The target was an antitoxin, or possibly a single domain of one. Its binding site spanned helices and neighboring loops, with aromatic and aliphatic side chains lying alongside charged ones.

Target sequence: MSEAEDRIVVNPKVMGGKPIIKGTRIPVYFILELLSNGWSIDDILREYPHLSREDVLAAIKYAAKVLREKVIVKA

The binder was a nanobody of 116 residues, which started as: QLQLVESGGGLVQAGGSMRLSCAASGTIGIIAMGWHRQAPGKQRELVAKISFKNKKDDDSVKGRFTISRDNTKNTVYLQMNSLKVEDTAVYYCAAVFDFEDARIYWGQGTQVTVSS

Computed backbone of the complex, before any changes:
């Protein structure tokens, strides 16, 4: 619930329903891809100036939450 | 689909220079391009990137390497000077966009081999 009020939202009409940064079309996975390929947070903010540092950190936190909960879903 | 066409790689003696080129075709909306390299048994690493949106973004990670762009084209160049055997790697061009299919686009890579 709080993440729907927070910086990460899911809209079925945007990016196929993938989690995105609120107010943008930038998906959480893309933030992670940039970081894993050597982009710093400052690099991301420079190229996507409508993002805040808090937005980037929220994407990371969201991914951590998903990974923490993933084991619960077993066939 | 975006295609990145790399050129300029090959064999060069240590101490020499080499210039790589990467042209992006079939698309608009590129906001940054860059070069990465992957040596055998190592992780791919960023070498240099350049912003198409920010005038002062000349972000070369290696001091012997300089990235530049053709202002009229979606083309970037990597000038590599004072090459060392440790610079031997596959060099990949990369591009990122501001449209909805957000991901890093990669070229096929070009081999750079520095002989002693």
């Amino acid at each position: 619930m709080s993440e729907a009020e927070d910086r990460i939202v899911v809209n079925p009409k945007v990016m196929g329903g993938k989690p995105i940064i609120k107010g943008t079309r930038i998906p959480v996975y893309f933030i992670l891809e940039l970081l894993s390929n050597g982009w710093s947070i400052d690099d991301i903010l420079r190229e996507y100036p409508h993002l805040s540092r808090e937005d980037v950190l929220a994407a990371i936190k969201y991914a951590a939450k998903v990974l923490r909960e993933k084991v619960i879903v077993k066939a | 689909q975006l295609q990145l066409v790399e050129s300029g790689g090959g064999l060069v003696q240590a101490g020499g220079s080499m210039r790589l080129s990467c042209a992006a075709s079939g698309t608009i909306g590129i906001i940054a391009m860059g070069w990465h390299r992957q040596a055998p048994g190592k992780q791919r690493e960023l070498v240099a990137k350049i912003s198409f949106k920010n005038k002062k973004d000349d972000d070369s990670v290696k001091g012997r390497f300089t990235i530049s762009r053709d202002n009229t084209k979606n083309t970037v160049y990597l000038q590599m000077n004072s090459l060392k055997v440790e610079d031997t790697a596959v060099y990949y061009c990369a591009a990122v966009f501001d449209f909805e299919d957000a991901r890093i686009y990669w070229g096929q890579g070009t081999q750079v081999t520095v002989s002693s």

Every structure and outcome here came from a structure prediction model, and nothing was measured in the lab. Residues are numbered sequentially along each chain, not by an antibody scheme. At each step, a script made one mutation in the template, meaning the best design so far.

The first step, Ile104Ala in CDR3, ranked worse than the starting design. The isoleucine had rested against the target's Leu34 and Asn37, and with alanine there the model could not place the nanobody reliably. A lone methyl group was probably too short to reach that helical surface.

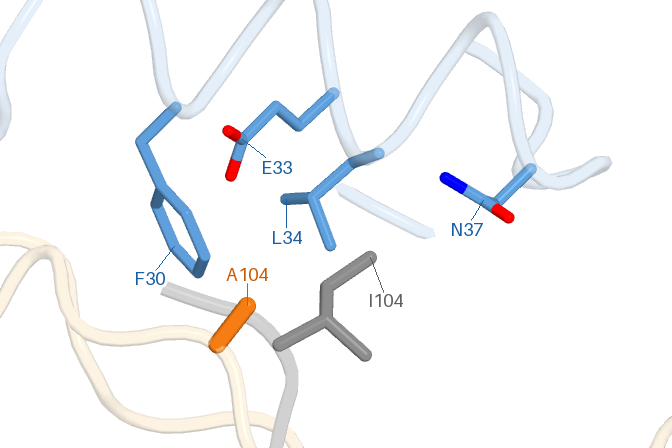
Ile104Ala overlaid on the template's pose, with the old side chain in gray, the new one in orange, and target Phe30, Glu33, Leu34 and Asn37 in blue. These views use one predicted model apiece and draw its polar contacts as dashes; a bond that most other predictions lack is treated as absent in the text.

Ala102Val, also in CDR3, left computed binding about the same, so the template kept its alanine. That residue touched target Pro27 and Phe30 and made a backbone hydrogen bond to target Tyr29. Valine kept the packing and reached target Met15 but lost the hydrogen bond, perhaps an even trade.

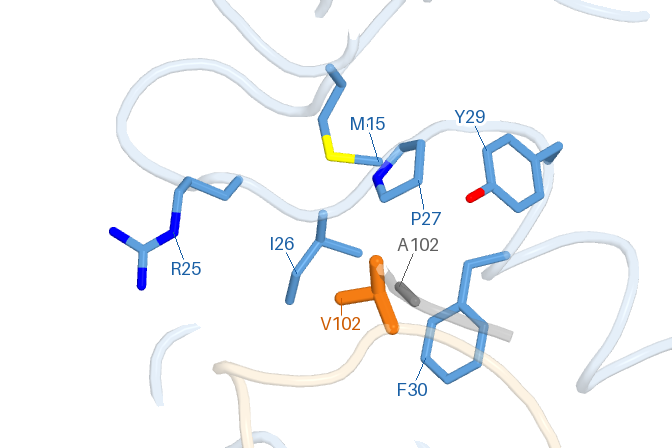
Ala102Val beside target Met15, Pro27, Tyr29 and Phe30.

In CDR1, Ile31Ala gave a poorer predicted binder. Isoleucine had lain against Glu47 and Tyr48 of the target, whereas the variant had no dependable docking position. Trimming the side chain likely removed useful nonpolar contact.

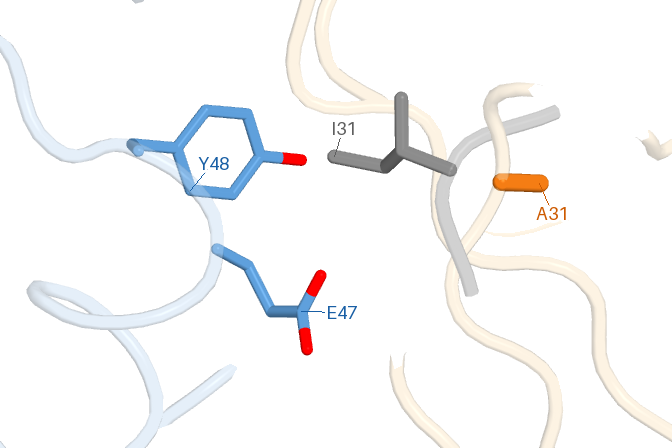
Ile31Ala on the template's pose, near target Glu47 and Tyr48.

Next door, Ala32Leu sent computed binding down. Alanine sat against target Trp39, and leucine kept that contact while also reaching target Glu47. The extra bulk may have crowded the interface or shielded the acidic group from water.

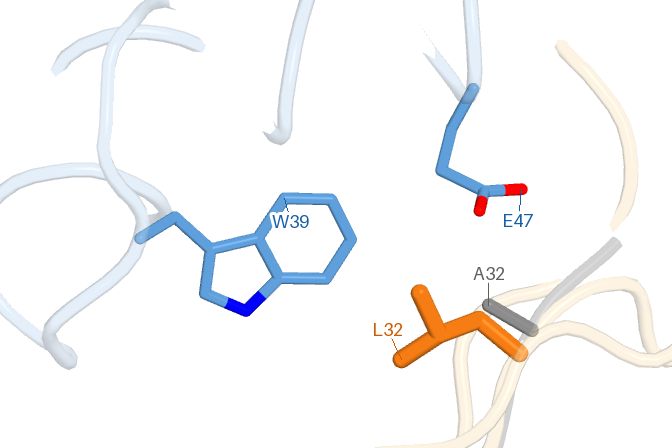
Ala32Leu with target Trp39 and Glu47.

Ile104Gly ranked far worse. No side chain remained where isoleucine had met target Leu34 and Asn37, and the predicted complex became uncertain. Glycine also makes a backbone more flexible, which could explain why it cost more than alanine had.

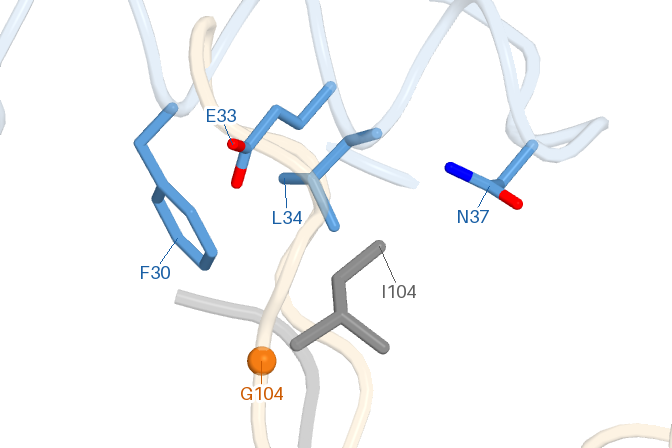
Ile104Gly on the template's pose, facing target Phe30, Glu33, Leu34 and Asn37.

With Val96Phe in CDR3, computed binding went up sharply, and the variant became the template. Valine had touched target Phe30 and Trp39, while phenylalanine lay against target Asn37 and Trp39. The larger ring plausibly filled the space beside the tryptophan more completely.

Other contacts shifted too. The binder's Ile31 now reached target Trp39, and its Ile104 left target Leu34. The hydrogen bond to target Tyr48 passed from the backbone of binder Phe97 to binder Asp98, so some of the gain may have come from this wider adjustment.

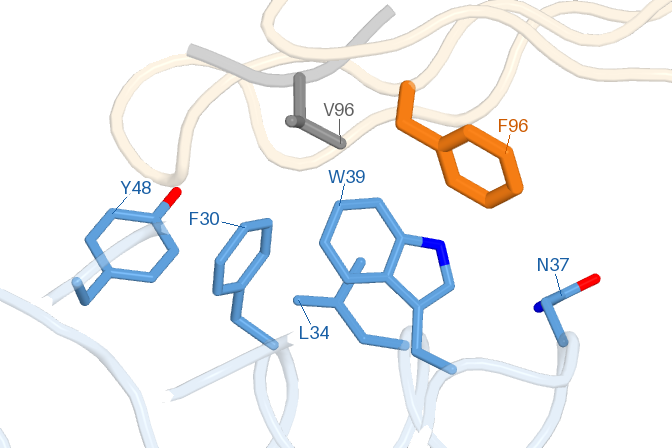
Val96Phe among target Phe30, Leu34, Asn37, Trp39 and Tyr48.

Lys49Gln in CDR2 was far inferior to the new template by the score. Lysine had lain along target Trp39 and Asp43, forming a salt bridge with the aspartate. Glutamine still touched the tryptophan and even hydrogen-bonded to it, but a neutral amide cannot make a salt bridge, which was probably the main loss. The hydrogen bond from framework His36 to the backbone of target Asn37 also disappeared.

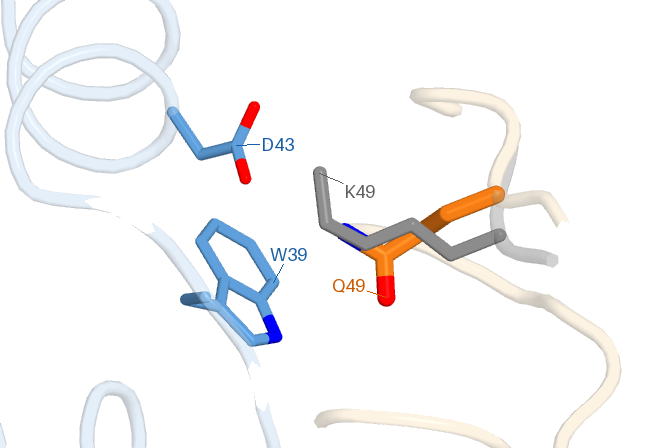
Lys49Gln next to target Trp39 and Asp43.

Phe96Glu made the nanobody far less likely to bind, by the model. Without the ring that had met target Asn37 and Trp39, no convincing arrangement of the two chains emerged. Burying a carboxylate is costly, and this spot appeared to need a hydrophobic side chain.

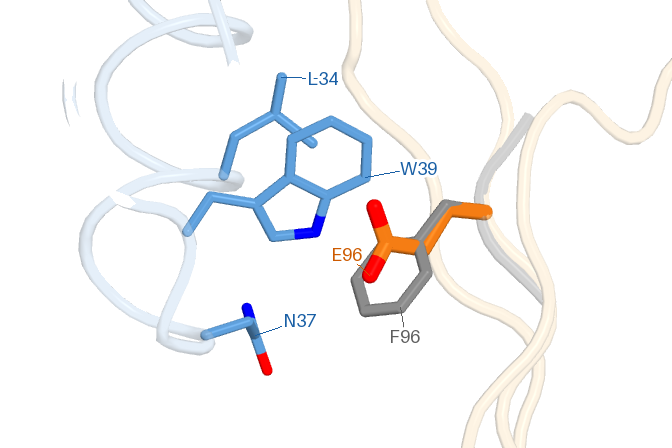
Phe96Glu on the template's pose, with target Leu34, Asn37 and Trp39.

Ala102Leu produced a far poorer predicted binder. In this template the alanine touched only target Phe30. Leucine added target Pro27, but the binder's Ile31 came away from target Trp39. Its branched end may have fitted awkwardly and nudged the nanobody, although the smaller valine had been tolerated in the earlier template.

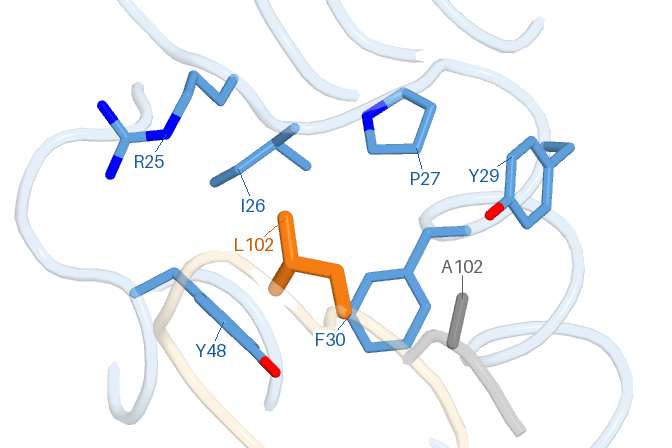
Ala102Leu near target Arg25, Pro27, Tyr29 and Phe30.

Computed binding fell steeply with Ile31Met. Isoleucine had been in contact with target Trp39 and Glu47, and the model was unsure where the variant belonged. Methionine is similar in size and also hydrophobic, so isoleucine's stiffer, branched shape seemed to matter.

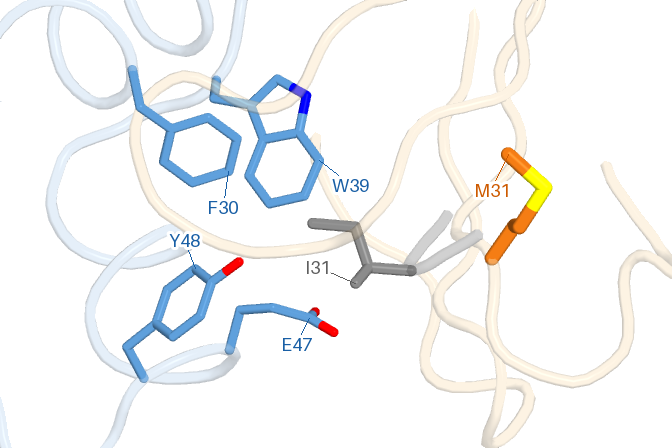
Ile31Met on the template's pose, among target Phe30, Trp39, Glu47 and Tyr48.

Lys49Tyr ranked far worse than the template. Tyrosine still covered target Trp39 and Asp43, but offered the aspartate a hydrogen bond in place of the salt bridge. Elsewhere, binder Asn54 gained contact with target Arg46, and binder Ile31 lost target Trp39. Together with the glutamine result, this suggested that the positive charge was important.

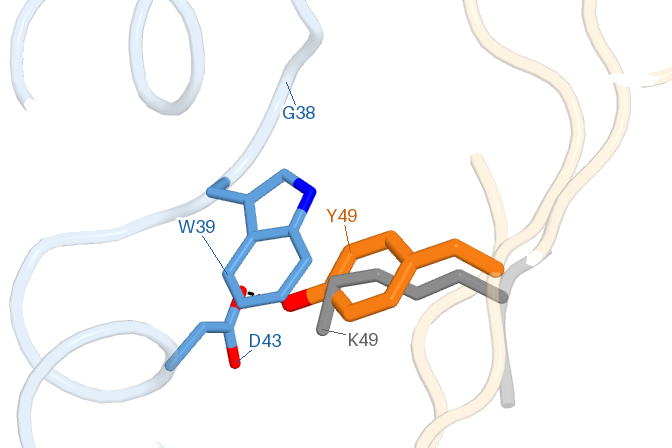
Lys49Tyr beside target Gly38, Trp39 and Asp43.

Ala102Tyr gave a better predicted binder and joined Val96Phe in the template. Where alanine had reached only target Phe30, tyrosine spread across the target's Met15, Arg25, Ile26, Pro27, Tyr29 and Phe30, and the backbone hydrogen bond to Tyr29 returned. Given how leucine had fared, size alone was an unlikely explanation. A flat ring probably suited this junction of loops and helix.

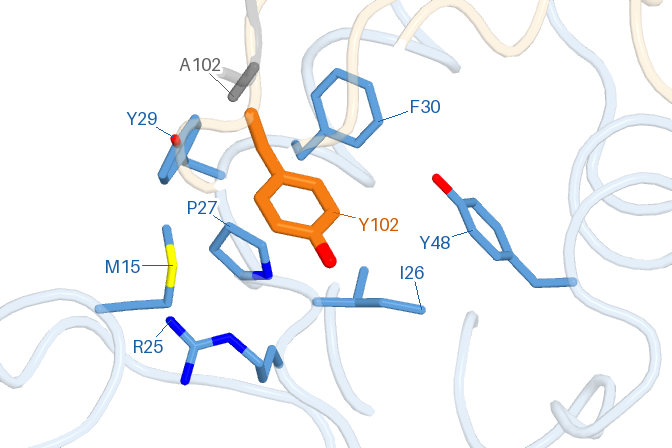
Ala102Tyr with target Met15, Arg25, Ile26, Pro27, Tyr29 and Phe30.

Lys53Gln in CDR2 ranked about level with that template and was not kept. Lysine had touched target Glu47 and hydrogen-bonded to its backbone. Glutamine preserved that bond and added another to the same glutamate. Unlike the binder's Lys49, this lysine had no salt bridge to lose, which may be why its charge was dispensable.

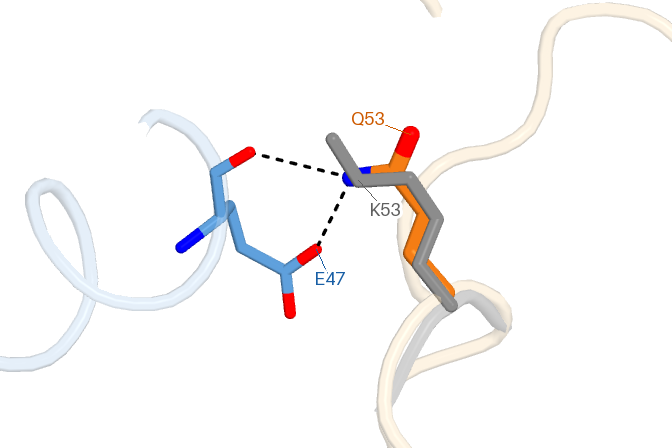
Lys53Gln alongside target Glu47.

Phe97Tyr in CDR3 made no real difference to computed binding, and the template stayed as it was. Either ring only grazed target Phe30, so the added hydroxyl presumably had little to act on.

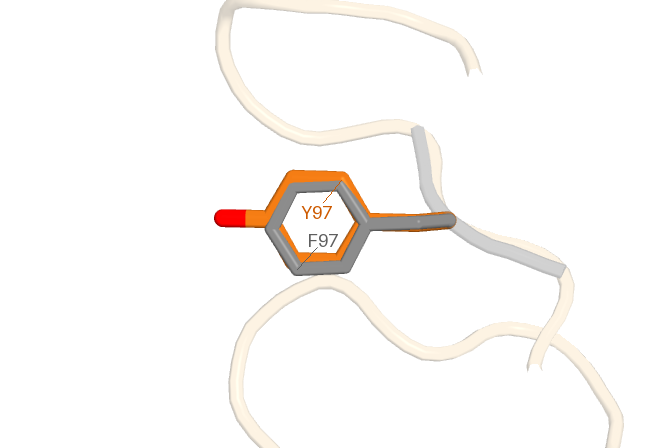
Phe97Tyr, with no target residue near enough to be drawn.

By the score, Ala32Phe was far inferior. Alanine had touched just target Trp39, while the ring also reached target Leu34, Asp43 and Glu47. Its neighbors rearranged: binder Ile31 traded target Trp39 for Phe30 and Glu47, and binder Phe96 also picked up target Phe30. Meanwhile, binder Lys49 and Ile104 lost their packing against target Asp43 and Asn37, respectively. As with leucine here, extra contacts came with a poorer prediction, suggesting that there was room only for a small residue.

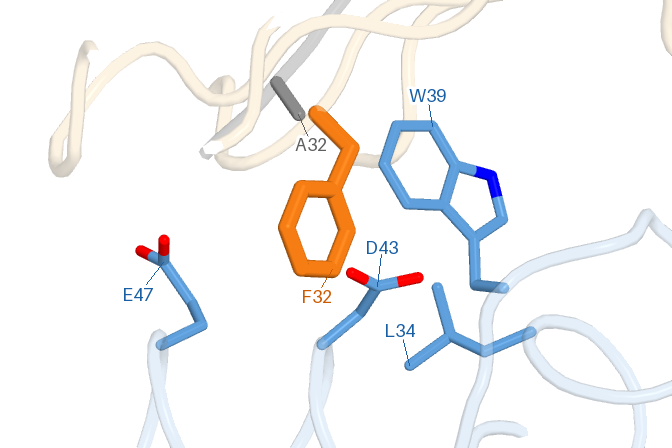
Ala32Phe among target Leu34, Trp39, Asp43 and Glu47.

Ile31Trp left the design much less likely to bind, according to the model. Isoleucine had been nestled against target Trp39 and Tyr48, and the variant could not be docked with any certainty. The indole was probably too large. Smaller, more flexible and bulkier replacements had now all lost to isoleucine, pointing to a close match in shape.

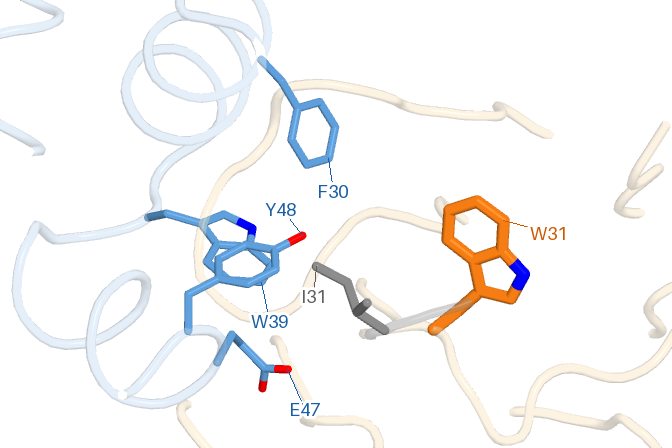
Ile31Trp on the template's pose, near target Phe30, Trp39, Glu47 and Tyr48.

Tyr102Phe was about as good a predicted binder as the template, which retained its tyrosine. Phenylalanine covered the same target residues and kept the backbone hydrogen bond to target Tyr29, while binder Glu100 gained a backbone hydrogen bond to target Arg25. Since only the hydroxyl had been removed, the ring was the likely source of tyrosine's benefit.

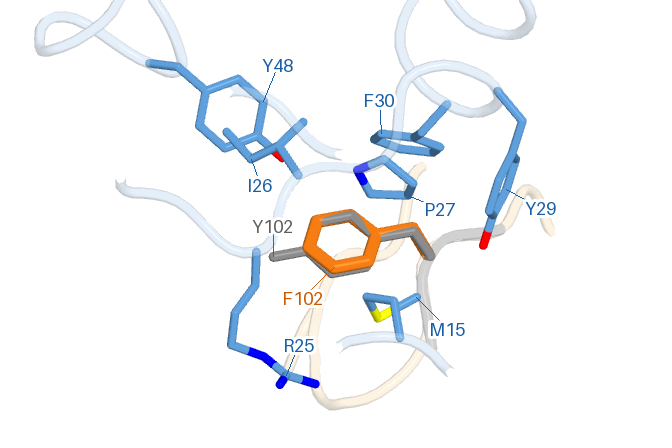
Tyr102Phe beside target Met15, Arg25, Ile26, Pro27, Tyr29 and Phe30.

Asp57Glu in CDR2 lowered computed binding. Aspartate had formed a salt bridge with target Arg46, despite sitting near the like charge of target Glu47. Glutamate, one carbon longer, found no consistent partner, and binder Asn54 lost its hydrogen bond to the arginine's backbone, leaning against that residue instead. A new salt bridge from binder Lys56 to target Asp43 apparently did not compensate.

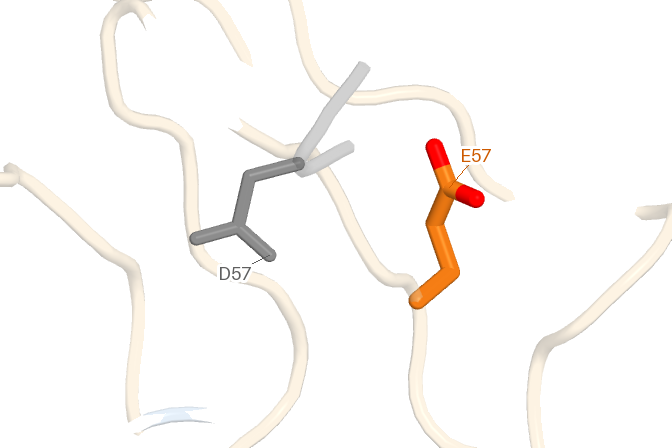
Asp57Glu, with the old binder overlaid on the new pose and no target residue close enough to show.

Asp98Phe in CDR3 ranked far worse. Aspartate had both touched and hydrogen-bonded to target Tyr48. Phenylalanine, whose side chain cannot make that bond, met target Phe30 instead, and binder Ile31 also lost contact with Tyr48 of the target. The added hydrophobic contact seemed a poor exchange for the hold on that tyrosine.

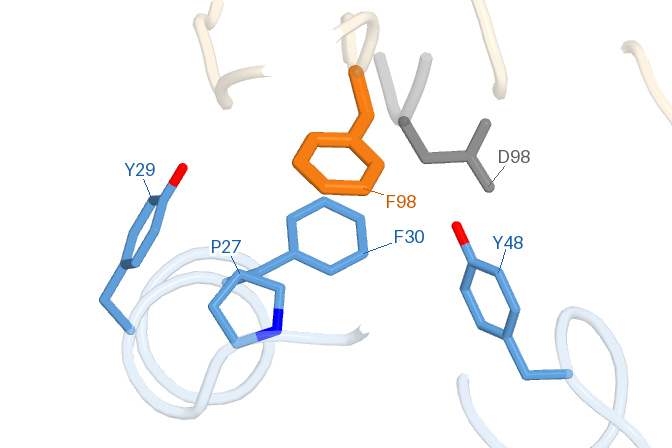
Asp98Phe with target Pro27, Tyr29, Phe30 and Tyr48.

The best design overall was Val96Phe/Ala102Tyr. It ranked far better than the starting nanobody, and the model was confident in its interface.

Final sequence: QLQLVESGGGLVQAGGSMRLSCAASGTIGIIAMGWHRQAPGKQRELVAKISFKNKKDDDSVKGRFTISRDNTKNTVYLQMNSLKVEDTAVYYCAAFFDFEDYRIYWGQGTQVTVSS

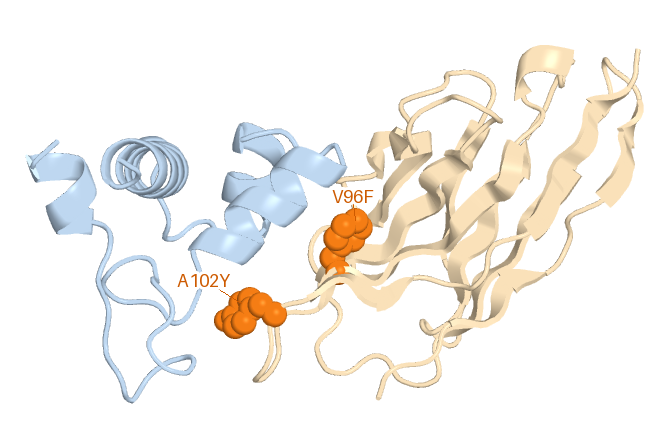
The whole final complex, with the target in pale blue, the binder in pale orange and the Val96Phe/Ala102Tyr side chains as orange spheres.

Against this target, the predictions favored aromatic rings at two CDR3 positions: phenylalanine at 96, against target Leu34 and Trp39, and tyrosine or phenylalanine at 102, across the patch around target Pro27 and Phe30. They also favored isoleucine at binder position 31 and a small alanine at 32, both beside target Trp39, and isoleucine at 104, long enough to reach target Asn37.

Around that hydrophobic center, the preferred polar residues each had a specific partner: binder Lys49 with target Asp43, binder Asp57 with target Arg46, and binder Asp98 with target Tyr48. Binder positions 53 and 97 each tolerated the one substitution tried. The changes to avoid in the nanobody, by these predictions, were reshaping 31, enlarging 32, neutralizing 49, lengthening 57, putting an acid at 96, swapping the hydrogen bond at 98 for a nonpolar ring, using leucine at 102 and shortening 104.